Substitutions in a minibinder against a BAH domain-containing protein

The target was a BAH domain-containing protein from Phaseoleae.

Target sequence: MKNVPFVVGDHVTMRPPDTNKPPYVARVEKIEPCRKNDVKVHVRWYYRPEDSIGGRRRFHGVKELFLSDHYDVQSAHAIEGKCVVHSFKNYTKLQDVAAEDYYYRFEYKAATGTFTPDRVVV

Starting binder sequence: GMSDEEIRADAKEILREDFGVDSEEVIEMLLTHIVPGKTLPYPPETREDLREVLKELVDFFRQ

In silico complex, binder last:
Amino acid sequence: MKNVPFVVGDHVTMRPPDTNKPPYVARVEKIEPCRKNDVKVHVRWYYRPEDSIGGRRRFHGVKELFLSDHYDVQSAHAIEGKCVVHSFKNYTKLQDVAAEDYYYRFEYKAATGTFTPDRVVV
Amino acid sequence: GMSDEEIRADAKEILREDFGVDSEEVIEMLLTHIVPGKTLPYPPETREDLREVLKELVDFFRQ
Repeated sequence: MKNVPFVVGDHVTMRPPDTNKPPYVARVEKIEPCRKNDVKVHVRWYYRPEDSIGGRRRFHGVKELFLSDHYDVQSAHAIEGKCVVHSFKNYTKLQDVAAEDYYYRFEYKAATGTFTPDRVVV
Repeated sequence: GMSDEEIRADAKEILREDFGVDSEEVIEMLLTHIVPGKTLPYPPETREDLREVLKELVDFFRQ
């Protein structure tokens, strides 16, 4: 873990198993102190469209993530840094998009590959 | 590629004529999902490119 403070509610980037892959993105849900070098964090994963069952669609943005229902427990040592995952509305208002800026507009059910859609009928 | 003004105007026409989306409220909602440089990675090069993007968007919401 880099020496960067974080709290519950922060969004973090986490080390992927293959260094050729982009970092994982998660929201910190809970922090459990334990031994001095082994802090556990409970996270809620964001999925990249490429990692979803349905795959990336042409209208999915480069910085788009899906807020999943997949929770996990990770070592804080896996955290590489902080990021920001904006609401869809706020993201479209940004003047400049930095490398650490992401957004979501859809919630994703990891087991079924389904989304919580808008209630507006198309 | 297409300008922002062209994208907006053509998208409304395509949604109405090609996909049967008649509600202005729904059209405006769908347009929020295709913001060039933010949510849409590249401006469409042609009207046909735009139609293909809109087809995927409409199909996604109609699932």

All structures and effects on binding described here were computed by a prediction model, not measured in a laboratory.

The first mutant, Y42E, replaced a binder loop tyrosine that had no consistent contact with the target. It was predicted to improve binding and became the current lead. The glutamate only grazed target R58, so any benefit may have come from attraction between opposite charges.

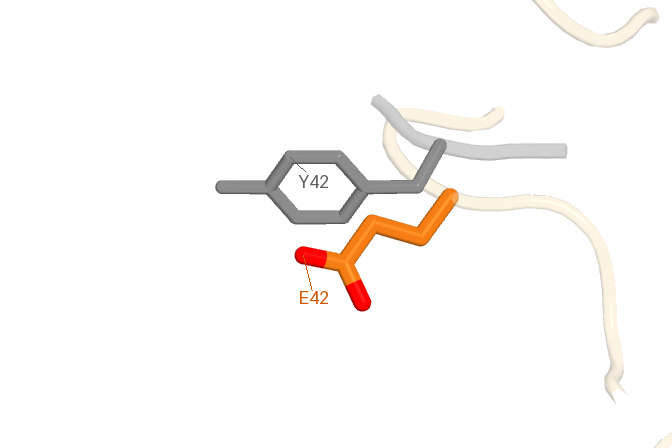
Y42E, with the old side chain gray and the new one orange; target residues, blue in close-ups, are too distant to be drawn here. In every panel, a dashed line is a polar contact in that particular model; the text goes by what most predictions agree on, which may be fewer bonds.

E56A removed a glutamate in the binder's helix 3 that lay against target R57, R58 and F59 and hydrogen-bonded to the R58 backbone. By the score, it was inferior to the current lead. Alanine still touched target F59 and made a backbone hydrogen bond to target R57, but was probably too short to hold R58.

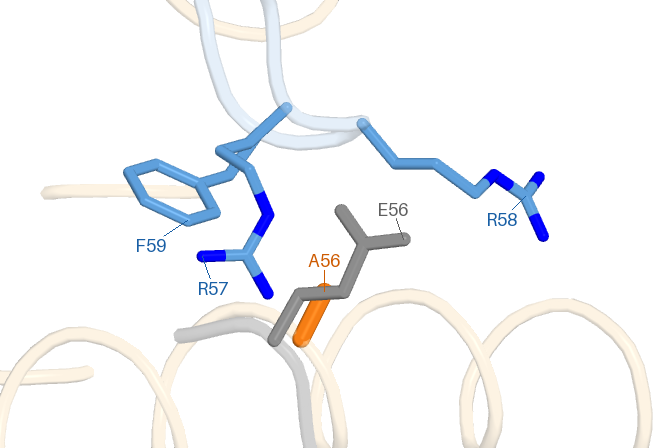
E56A beside target R57, R58 and F59.

E56Q exchanged the same glutamate for its neutral amide. This mutant was superior by the score and was carried forward. Glutamine kept the bond to the target's R58 backbone and the packing on R58 and F59. It may have helped by preserving reach while removing a charge that is costly to bury.

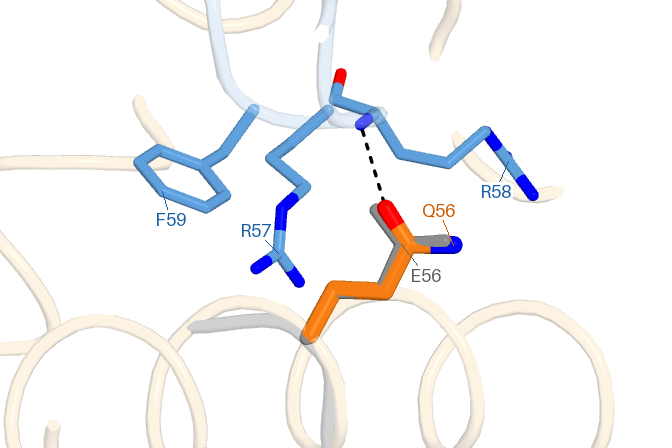
E56Q beside target R57, R58 and F59.

E42K+F60M reversed the charge near target R58 and replaced a helix 3 phenylalanine nestled against target F59, F106 and F115. The pair was predicted to impair binding greatly. Both new residues kept their predecessors' partners. Repulsion from the arginine, loss of aromatic packing, or both could have been responsible.

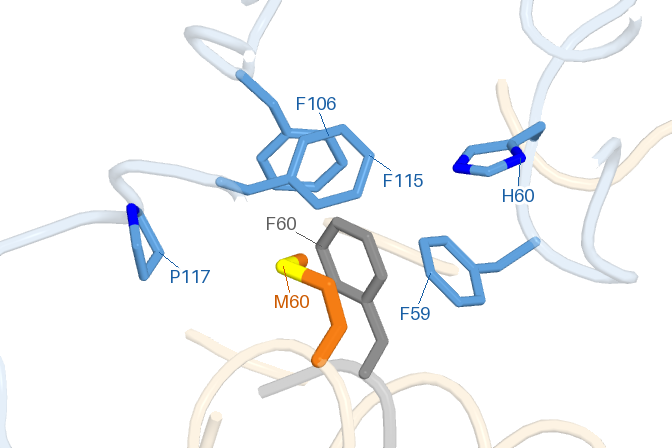
F60M among target F59, H60, F106, F115 and P117.

In helix 2, H33F replaced a histidine that rested on target F88, R105 and F106 and hydrogen-bonded to R105. The mutant was far inferior by the score. Phenylalanine packed against target F59, R105 and F106 without that bonding, a plausible cost even though binder T32 picked up a hydrogen bond to R105.

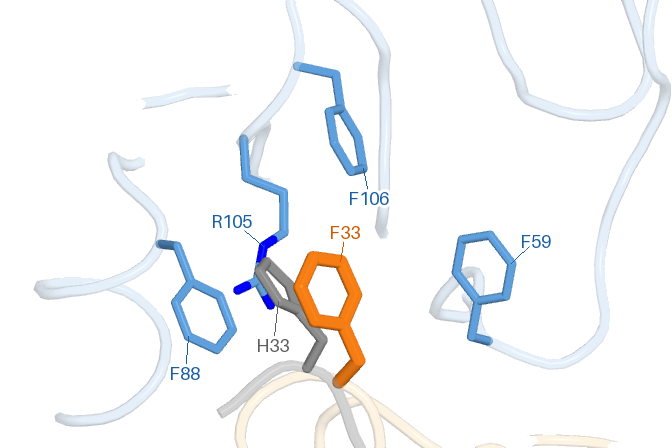
H33F with target F59, F88, R105 and F106.

M29D+H33Y changed that histidine along with a helix 2 methionine lying on target V120. Together they were predicted to impair binding. Aspartate scarcely reached V120, while tyrosine touched target R105 and F106 without the histidine's hydrogen bonds. Either the lost bonding or a charge beside a hydrophobic residue might have hurt.

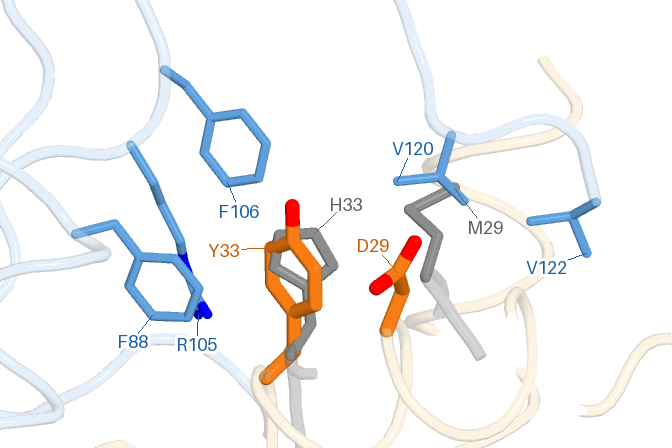
M29D+H33Y with target F88, R105, F106, V120 and V122.

T32F enlarged a helix 2 threonine that just brushed target F88. Predicted binding was essentially unchanged, and the current lead stayed. The new ring did settle against F88, but the extra hydrophobic contact apparently brought no net gain.

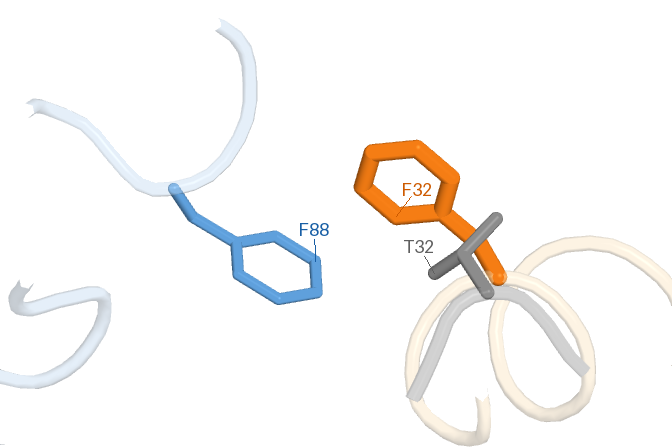
T32F next to target F88.

V58T+F60I altered two helix 3 residues, the valine touching target V122 and the phenylalanine facing the target's aromatic cluster. The score placed this mutant far below the current lead. Both positions kept their partners and isoleucine added target P117, but binder H33 lost target F106, and binder V53 and Q56 stopped packing against target R58. The pair may have shifted how the binder sat, with neither substitution separately accountable.

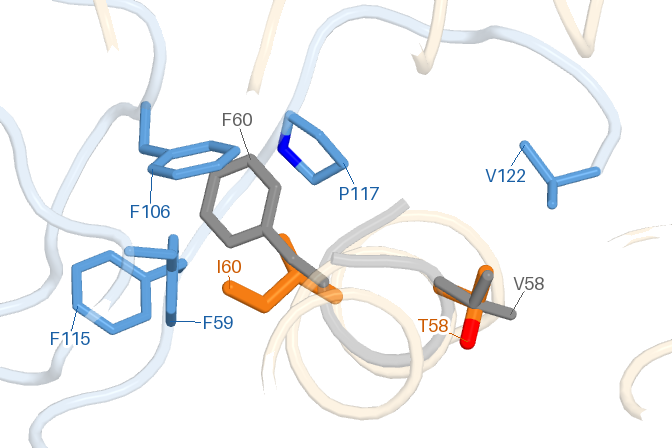
V58T+F60I with target F59, F106, F115, P117 and V122, the old binder superimposed on the new pose.

F60R put arginine in place of the ring that met target F59, F106 and F115. It was predicted to impair binding severely. No reliable pose emerged, so new contacts could not be read, though a charged group would likely suit this hydrophobic cluster poorly.

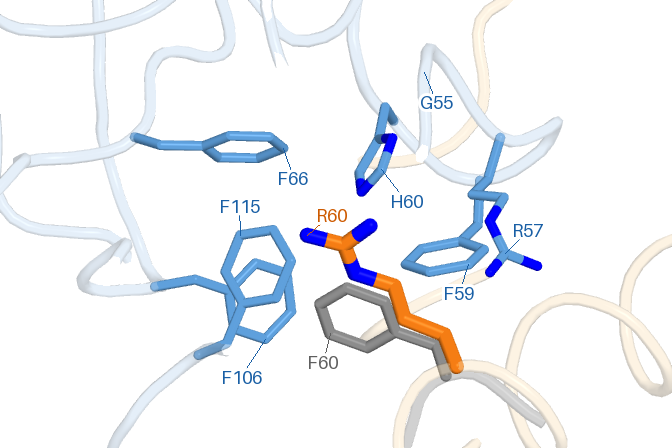
F60R superimposed on the earlier pose, with target residues including F59, F66, F106 and F115.

Q56N shortened the glutamine that bonded to the target's R58 backbone and leaned on R58 and F59. The result was far inferior by the score. Asparagine retained its interactions with R58 but lost F59, suggesting that length mattered. That loss alone hardly explained so large a drop.

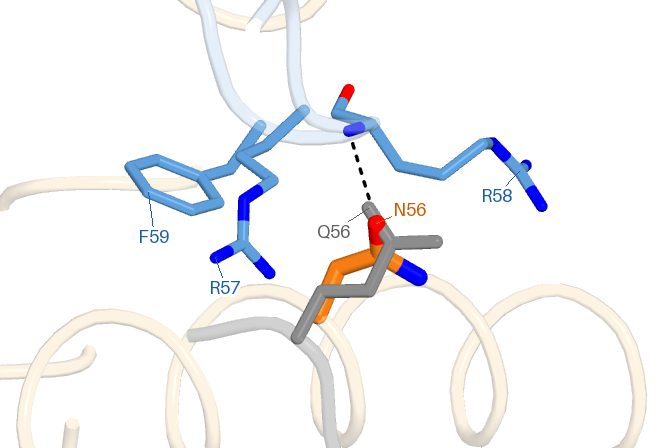
Q56N beside target R57, R58 and F59.

E42W placed tryptophan where the loop glutamate had grazed target R58. This was predicted to impair binding. Like the original tyrosine, tryptophan found no lasting target contact, consistent with a negative charge being more useful here than an aromatic ring.

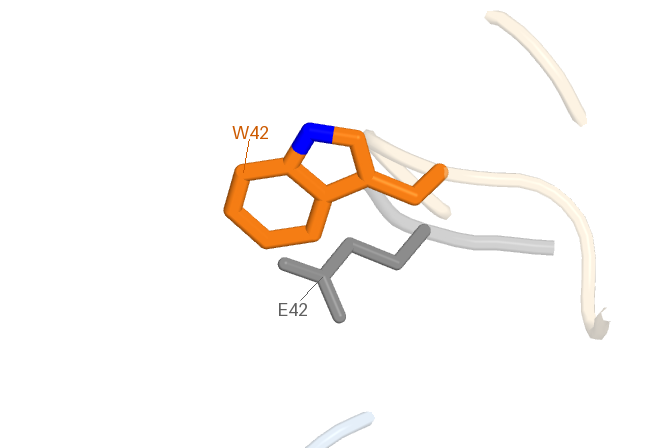
E42W, with no target residue near enough to be drawn.

L30R+H33Y replaced the helix 2 leucine on target V122 and the histidine bonded to target R105. By the score, the mutant was greatly inferior. Arginine had no stable partner, tyrosine merely packed against target R105 and F106, and binder V26, F61 and R62 lost interactions with V122. The charge may have disturbed that hydrophobic patch, although L30R was never tried alone.

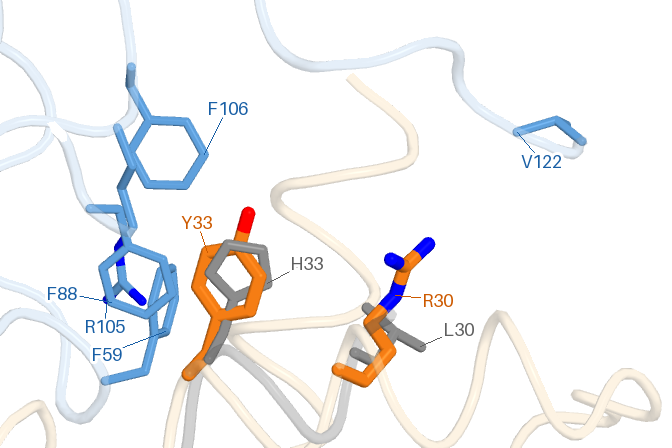
L30R+H33Y with target F59, F88, R105, F106 and V122.

V21Y+Q56Y introduced tyrosines at a loop valine that skimmed target V122 and at the glutamine against target R58 and F59. The combination was predicted to impair binding sharply. Its pose was too uncertain for contacts to explain the result, and crowding by either ring remained a guess.

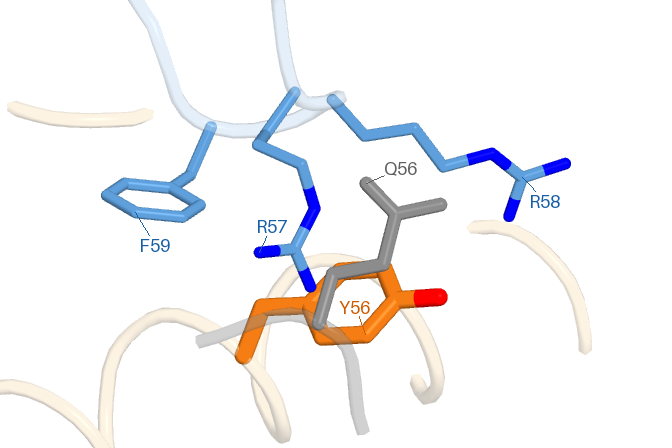
Q56Y beside target R57, R58 and F59.

Q56V swapped that glutamine, with its bond to the target's R58 backbone, for a short branched residue. It was far inferior by the score. Valine touched only target F59, and binder H33 lost target F106. Losing R58 probably contributed, and valine's lower helix propensity may have added a cost that alanine avoided.

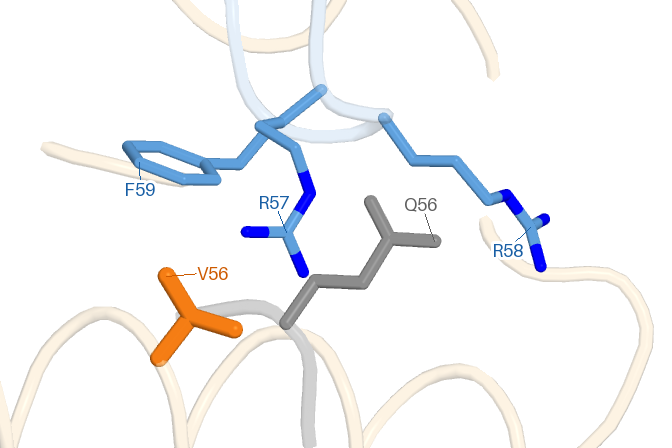
Q56V beside target R57, R58 and F59.

T39N changed a binder loop threonine resting on target F88. The mutant was about level by the score and was not kept. Asparagine stayed on F88 and hydrogen-bonded to the target's F59 backbone, while its own backbone bonded to that of target G61. Such bonds may have only repaid the cost of displacing water.

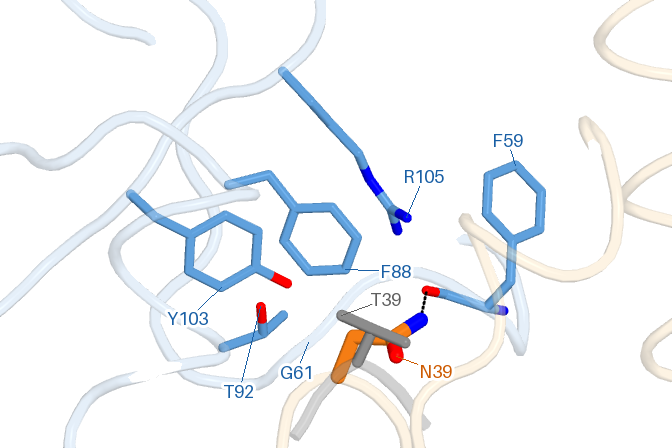
T39N with target F59, G61, F88, T92, Y103 and R105.

H33F+T39L replaced both the histidine bonded to target R105 and the threonine on target F88. The pair was predicted to improve binding and became the current lead. Phenylalanine met target F59, R105 and F106, while leucine lay on F88 and formed a backbone-to-backbone hydrogen bond with target V62. Binder T32 bonded to target R105, and binder L40 reached target F59. Because H33F alone had been far inferior, leucine apparently changed its setting, perhaps by covering F88, which position 33 no longer touched. T39L was never tried alone.

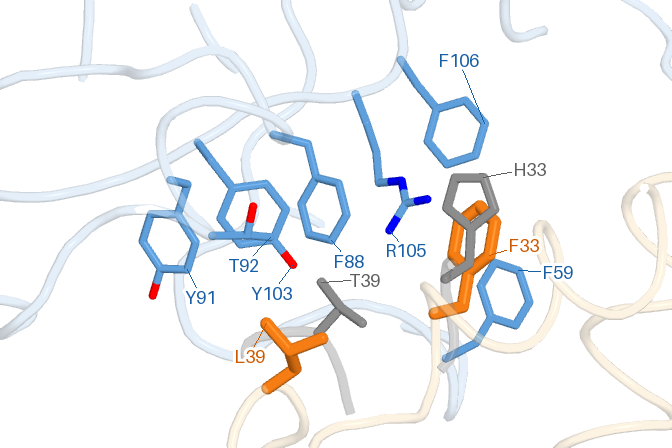
H33F+T39L with target residues including F59, F88, R105 and F106.

R62H replaced a helix 3 arginine that lay against target V122 and bonded to its backbone. Predicted binding hardly moved, and the current lead was retained. Histidine had no persistent contact, and binder L30, V58 and F61 also lost V122. The contacts did not explain why this cost so little.

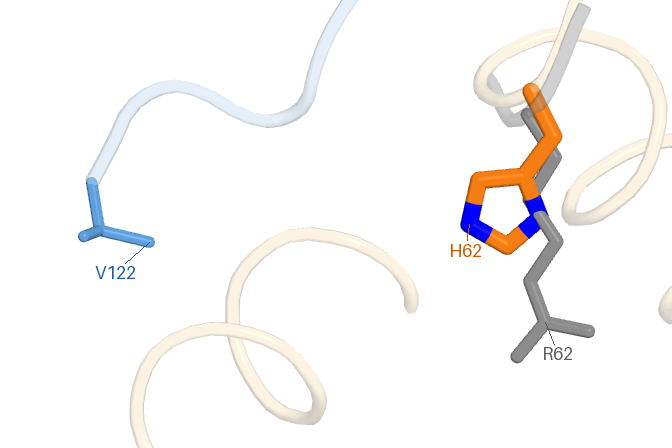
R62H next to target V122.

The best design overall carried H33F+T39L+Y42E+E56Q. It was far superior to the starting binder by the score, and its interface was predicted with confidence.

Final binder sequence: GMSDEEIRADAKEILREDFGVDSEEVIEMLLTFIVPGKLLPEPPETREDLREVLKQLVDFFRQ

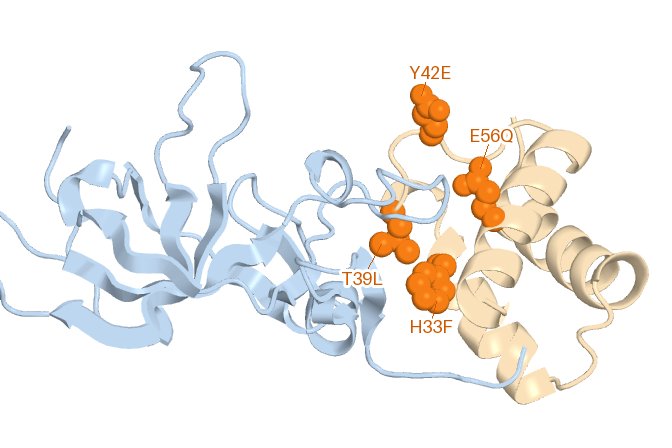
The final complex, with the target pale blue, the binder pale orange and side chains that differ from the start as orange spheres.

Taken together, the predictions favored an aromatic center with carefully sized polar residues beside it. Binder F60 faced target F59, F106 and F115, and every mutant replacing it was far inferior, although only arginine was tried alone. At binder position 56, glutamine was preferred, apparently for being neutral and long enough to reach both the target's R58 backbone and F59. At position 42, near target R58, glutamate was preferred to aromatic residues. Position 33 suited either a histidine bonded to target R105 or, better, phenylalanine accompanied by leucine at 39 against target F88.

Hydrophobic binder residues, including M29 and L30, covered target V120 and V122, and mutants placing charges at those two positions were inferior, though both also carried H33Y. The predictions most clearly disfavored shortening position 56, giving up the ring at 60, and introducing phenylalanine at 33 without its partner leucine.